# Substitutions in a nanobody against a ribbon-helix-helix protein

The target is a ribbon-helix-helix domain-containing protein from Alphaproteobacteria.

Target sequence: MNRPLKRSFRIRGHRTSLSLEEPFWEALREIADSENKTLAGLVAEIDAKRNATASGLSGAIRVFILDHYRRRYRDDM

Starting nanobody: DVQLQASGGGSVQAGGSLRLSCVASQNLKPYQLVGWYRQVPGSQRERVALIIVIIPHYAGSVEGRFTISRDNAKNSIYLQMNNLKPEDSAVYYCRAASNSDYWGQGTQVTVSS

Folding the sequences together gives this model.
Amino acid sequence: MNRPLKRSFRIRGHRTSLSLEEPFWEALREIADSENKTLAGLVAEIDAKRNATASGLSGAIRVFILDHYRRRYRDDM
Amino acid sequence: DVQLQASGGGSVQAGGSLRLSCVASQNLKPYQLVGWYRQVPGSQRERVALIIVIIPHYAGSVEGRFTISRDNAKNSIYLQMNNLKPEDSAVYYCRAASNSDYWGQGTQVTVSS
């Protein structure tokens, strides 16, 4: 079952709420751990890098996670 | 370490179906990439179908005919292969990866015309 789960963060002094499916939260935590970052820290980095476009933050995080694993495990190498 | 055991291969006539299974020795839930690859002797191993987190991705040659799924309760990854073609003949390998990268030993699929 993959209902989005809401979690709140403080990012640059603001409270931000995000909704992601549990498997995406687990993947985001794994990435944060592998890079020696807090979950909130990684979310802040993703938010900053998306150049404040109209895209939703939750969507940007899903794309970041998928790109992370796709680049890491490409089969055409 | 995780051990992956692939099974379900065999011989089938073109147009037929097979279902591959891959059973892990440990819980698969931590593995953010699971999937199936295939290899014909003398060629490079190629991607067939992956699940990255919860999103499936397919090679163009199998899209619409193959369906990948995972069942974390059974520590298993499946590949349903329909409308098989002789070009699908290969050894099929399952994979589970996150920070670590594990491969099954393969199961032979042979499709005769």

All structures and binding effects described here come from computation, not measurement.

1. With Leu33Ile + Ile55Lys in place, predicted binding is far weaker than for the starting nanobody, which remains the baseline. Binder Leu33 in CDR1 originally rests against target Tyr73, and binder Ile55 in CDR2 against target Leu66. The mutant cannot be placed reliably on the target. A charge beside leucine may be costly, but either substitution could be responsible.

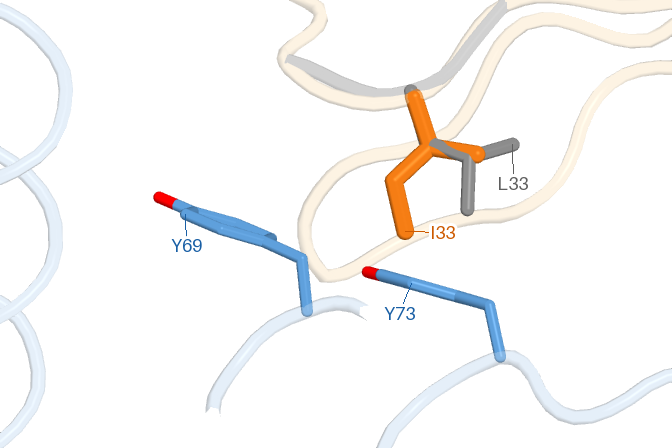
Leu33Ile is overlaid on the baseline pose near target Tyr69 and Tyr73, with the old side chain gray, the new one orange and target residues blue. Dashes in these pictures mark polar contacts in a single prediction; the text counts only contacts that most of the models share.

2. The Ile55Leu + Ala97Gly mutant looks like a step backward in the predictions. Leucine preserves the contact with target Leu66, but glycine in CDR3 gives up most of alanine's contact with target Tyr73. The missing methyl group is a plausible cause, although it is not tested separately.

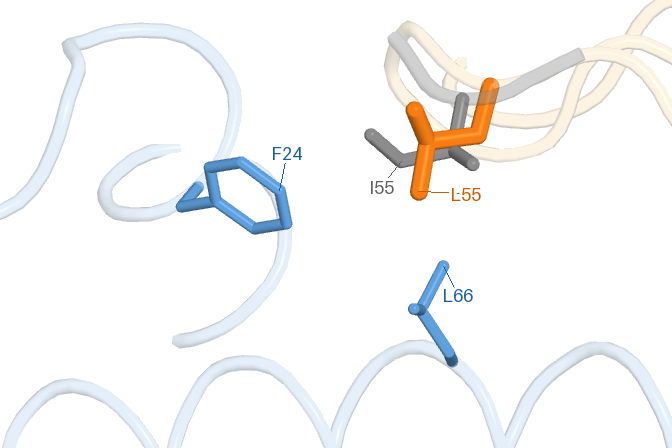
Ile55Leu is shown with target Phe24 and Leu66.

3. With Ile55Phe, the nanobody is expected to bind far worse. Isoleucine fits against target Leu66, whereas the mutant yields no trustworthy bound structure. Both side chains are hydrophobic, so size and shape probably matter here as well.

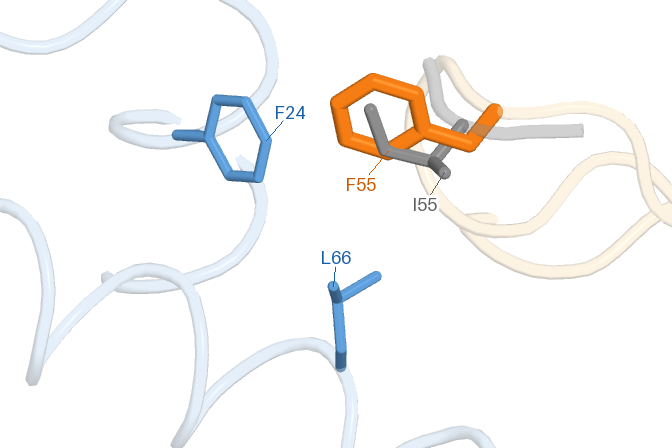
Ile55Phe is shown with target Phe24 and Leu66.

4. With Gln32Glu + Ile52Phe in place, computed binding is much weaker than for the baseline. Binder Gln32 in CDR1 lies against target Ala27 and Tyr69, while binder Ile52 in CDR2 meets target Leu66, Tyr69 and Arg70. The mutant's placement is uncertain. Glutamate may be repelled by nearby target acids, or phenylalanine may crowd the helix.

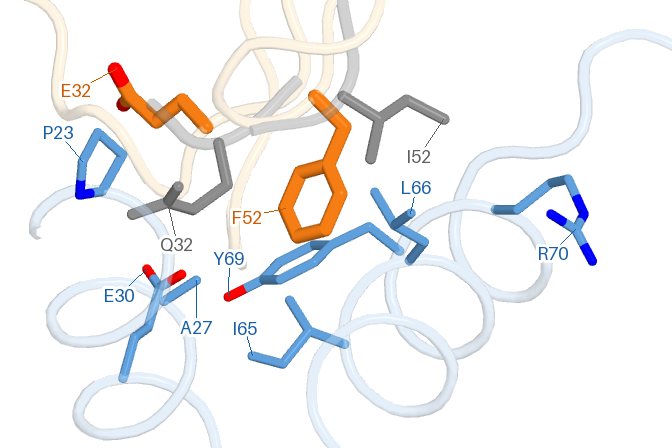
Gln32Glu + Ile52Phe is overlaid on the baseline pose near target Ala27, Glu30, Leu66, Tyr69 and Arg70.

5. The Gln32His + Ser100Gly mutant is a predicted improvement and becomes the baseline. Histidine keeps glutamine's contacts with target Ala27 and Tyr69 and adds target Glu26, suggesting that its ring covers this helical surface more fully. Binder position 100 in CDR3 only grazes target Tyr73 before and after, though glycine could contribute by changing the loop's flexibility.

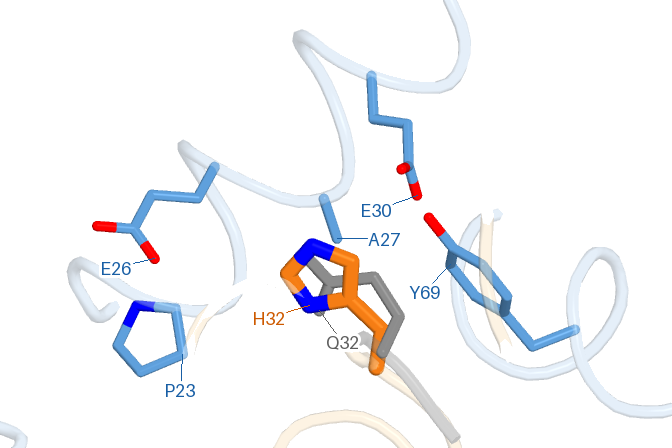
Gln32His is shown with target Glu26, Ala27 and Tyr69.

6. Given Leu33Arg + Ser98Pro, the nanobody is expected to bind far worse, and no dependable complex emerges. In the baseline, binder Leu33 leans on target Tyr73, and binder Ser98 in CDR3 hydrogen-bonds to target Glu30 and, through the backbone, to Tyr73. Arginine brings charge to a nonpolar contact, while proline removes both a hydroxyl and a backbone NH. Either could disrupt the site.

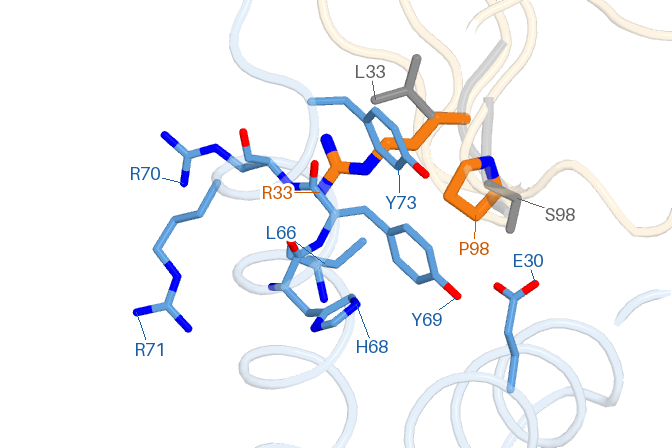
Leu33Arg + Ser98Pro is overlaid on the baseline pose near target Glu30, Tyr69 and Tyr73.

7. With Ile55Leu + Ala97Gly applied to the current baseline, predicted binding is again weaker. Leucine now meets target Phe24 instead of Leu66, and glycine loses alanine's hold on target Tyr73. Binder Val53 also leaves target Leu66. A new backbone hydrogen bond between binder Ser98 and target Arg72 apparently does not repay the lost packing.

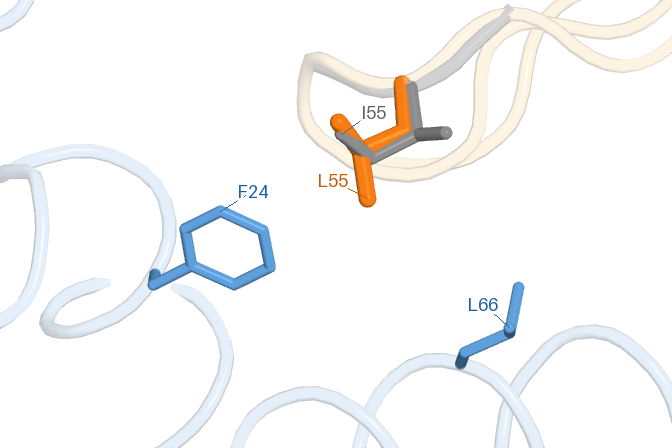
Ile55Leu is shown beside target Phe24 and Leu66.

8. The Asn99Ile mutant looks like an improvement in the calculations and is carried forward. This CDR3 position trades a hydrogen bond to target Glu30 for packing against the same residue. The bond therefore seems dispensable, perhaps because an exposed polar group can bond with water just as well.

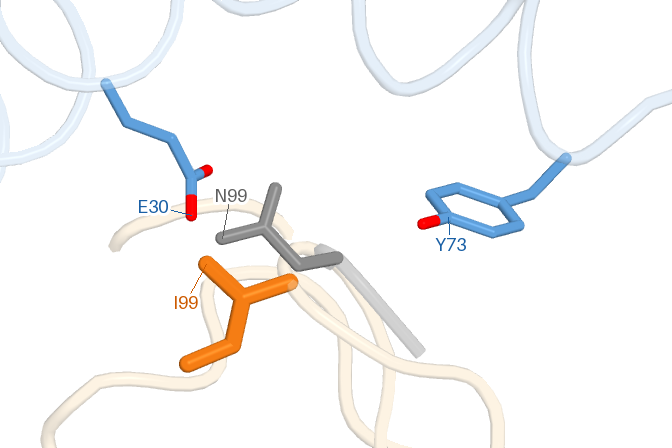
Asn99Ile is shown with target Glu30 and Tyr73.

9. With Ser98Arg, the nanobody is predicted to bind much worse. Arginine replaces serine's hydrogen bond to target Glu30 with a salt bridge and adds a backbone bond to target Arg72, while binder His32 also bonds to Glu30. However, serine's packing against target Tyr69 disappears, as does that of binder Ile99 against Glu30. The close fit of a small residue seems worth more than the added polar contacts.

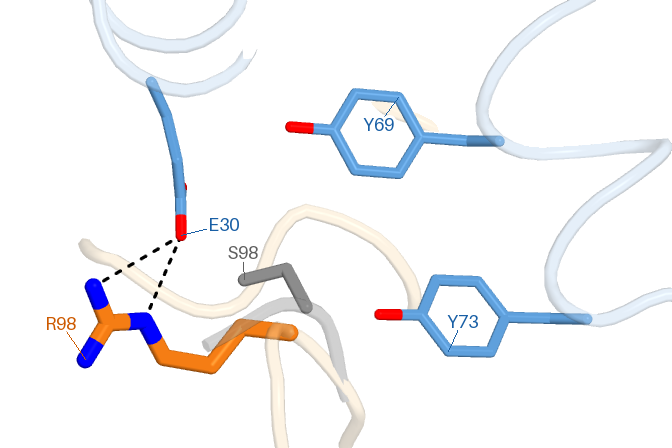
Ser98Arg is shown with target Glu30, Tyr69 and Tyr73.

10. With Ile99Val + Gly100Ser in place, modelled binding is weaker than for the baseline. Valine still lies against target Glu30, and the restored serine, like glycine, only brushes target Tyr73. The effect may be indirect, since binder Val53 parts from target Leu66 and binder Ser98 from target Tyr69.

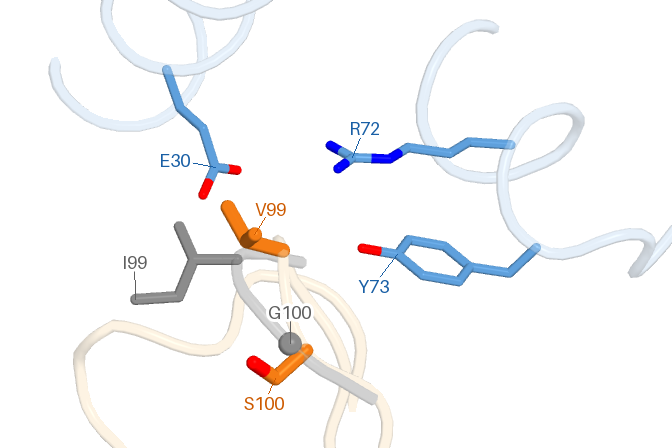
Ile99Val + Gly100Ser is shown with target Glu30, Arg72 and Tyr73.

11. The Pro30Arg + Asp101Ile mutant is a large predicted step backward. Arginine in CDR1, like proline, scarcely reaches target Glu30, while binder position 101 in CDR3 goes from skimming target Tyr73 to resting on target Asp76. Binder His32 gains a hydrogen bond to target Glu30, but binder Lys29 loses its salt bridge to target Glu26. Binder Val53 and Arg95 also stop packing against target Leu66 and Tyr73, respectively, suggesting that the loops have shifted.

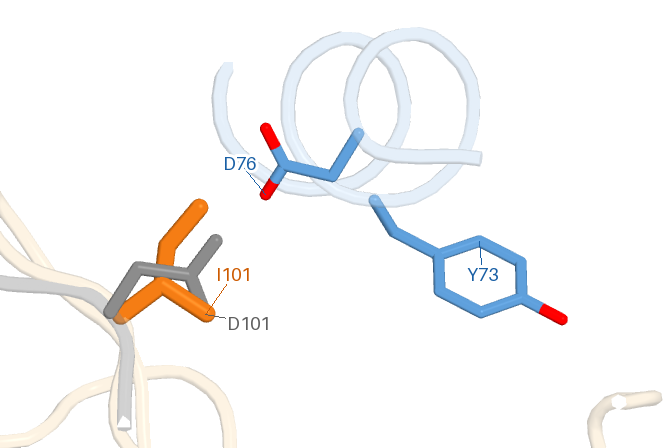
Asp101Ile is shown with target Tyr73 and Asp76.

12. Carrying Ser98Lys, the nanobody is expected to bind far worse. No reliable structure shows what becomes of serine's contacts with target Glu30, Tyr69 and Tyr73. As with arginine, a long positive side chain appears unsuitable here, despite the neighboring acid.

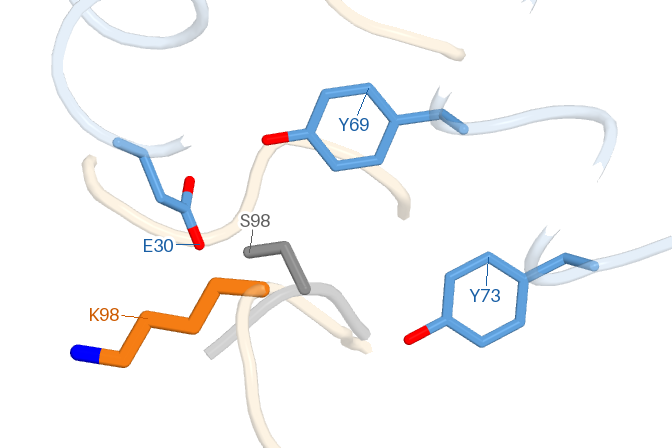
Ser98Lys is shown with target Glu30, Tyr69 and Tyr73.

13. With Ile99Leu + Gly100Ile in place, computed binding falls far below the baseline. Binder position 99 switches from target Glu30 to Arg72, and position 100 loses its faint contact with target Tyr73. Although binder His32 gains a hydrogen bond to target Glu30, binder Ile52, Val53 and Ser98 separate from target Arg70, Leu66 and Tyr69, respectively. A reshaped CDR3 may disturb the wider fit.

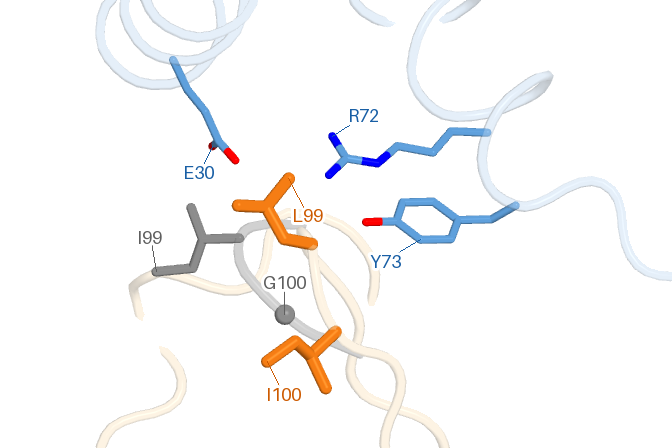
Ile99Leu + Gly100Ile is shown with target Glu30, Arg72 and Tyr73.

14. The Leu33Asp + Ser98Lys mutant looks like a major setback in the predictions, with no well-defined binding position. Replacing serine, the hydrogen-bond partner of target Glu30, with lysine is already damaging alone. Aspartate probably suits the ring of target Tyr73 less than leucine does, but its own cost cannot be separated.

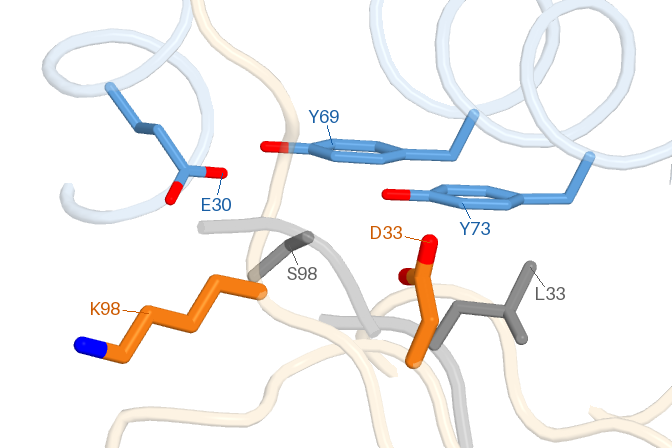
Leu33Asp + Ser98Lys is overlaid on the baseline pose near target Glu30, Tyr69 and Tyr73.

15. With His57Glu + Ile99Lys, the nanobody is predicted to bind better, and both substitutions enter the baseline. In CDR2, glutamate forms a salt bridge with target Arg70, which histidine hardly reaches. Lysine keeps little of isoleucine's contact with target Glu30, though its charge is complementary. Binder Asp101 settles against target Tyr73, while binder Ile52 and Val53 leave target Arg70 and Leu66, respectively. The salt bridge is an attractive explanation, but neither substitution is tested alone.

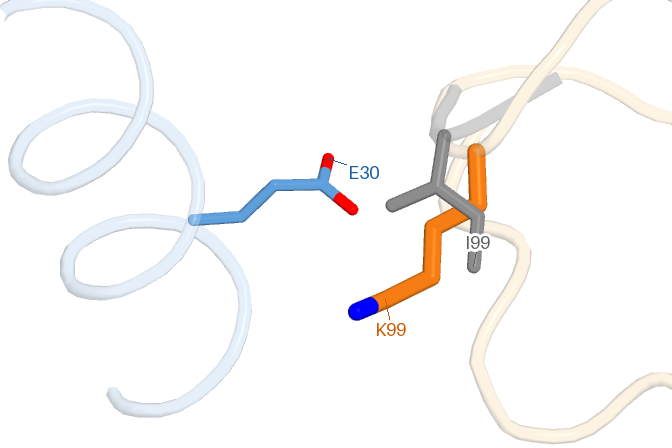
Ile99Lys is shown with target Glu30.

16. With Arg95Val in place, predicted binding is far weaker than for the baseline. This CDR3 arginine lies against target Tyr73 and hydrogen-bonds to its backbone, whereas the short, nonpolar valine makes no lasting contact. Binder Ser98 also loses target Glu30 and Tyr69, and binder Ile55 loses target Phe24. New hydrogen bonds from binder His32 and Ser98 to target Glu30 and Arg72, respectively, apparently cannot compensate.

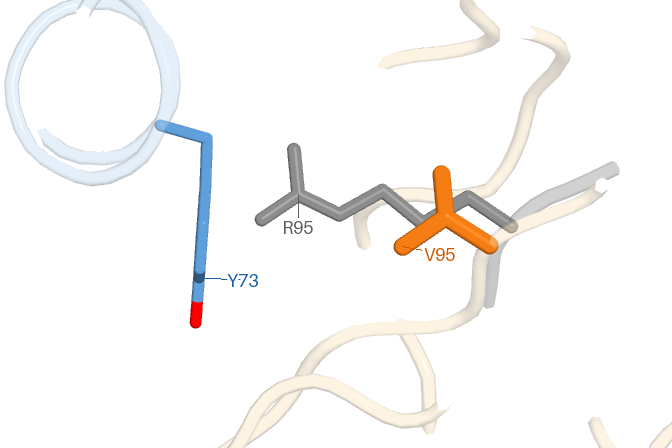
Arg95Val is shown with target Tyr73.

17. The Ile54Arg + Arg95Tyr mutant is a large step backward in the calculations. Binder Ile54 in CDR2 nestles against target Asn2, Glu21, Pro23 and Phe24, a patch that arginine merely skims. Tyrosine reproduces neither of binder Arg95's interactions with target Tyr73, which now meets binder Arg47 and Leu50 instead of Ala97. Binder Ile55 and Ser98 again lose target Phe24 and Glu30, respectively. Since replacing binder Arg95 can be costly alone, the share of Ile54Arg is unclear.

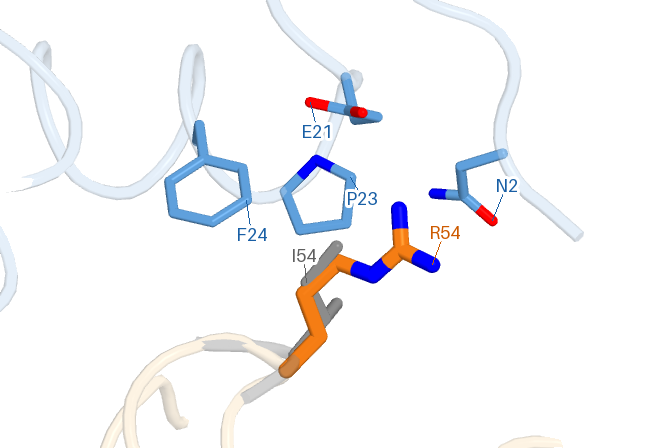
Ile54Arg is shown with target Asn2, Glu21, Pro23 and Phe24.

The best design is mutant 15, which carries Gln32His + His57Glu + Asn99Lys + Ser100Gly relative to the start. It is predicted to bind far better than the starting nanobody, and its interface is modelled with confidence.

Final nanobody: DVQLQASGGGSVQAGGSLRLSCVASQNLKPYHLVGWYRQVPGSQRERVALIIVIIPEYAGSVEGRFTISRDNAKNSIYLQMNNLKPEDSAVYYCRAASKGDYWGQGTQVTVSS

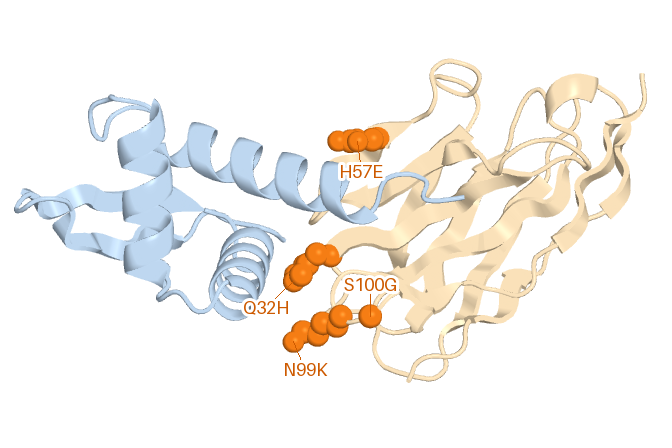
The final complex shows the target in pale blue and the binder in pale orange, with side chains that differ from the start as orange spheres.

The predictions favor a binder that covers target Pro23, Phe24, Leu66 and Tyr69 with branched aliphatic side chains at positions 52 to 55, and surrounds target Tyr73 with its own Leu33, Arg95 and Ala97. They also favor a small hydrogen-bonding serine at binder position 98, facing target Glu30. Binder His32 with Gly100, and Glu57 with Lys99, are favored as pairs, the latter setting opposite charges near target Arg70 and Glu30. Binder position 99 accepts more than one kind of side chain.

The predictions disfavor phenylalanine at binder position 55, long positive residues at 98 and the loss of Arg95. Evidence from paired substitutions alone also argues against charges at binder positions 33, 54 and 55, glycine at 97 and bulk at 52 or 100. New polar contacts are best sought where they leave the packing around target Tyr69 and Tyr73 intact.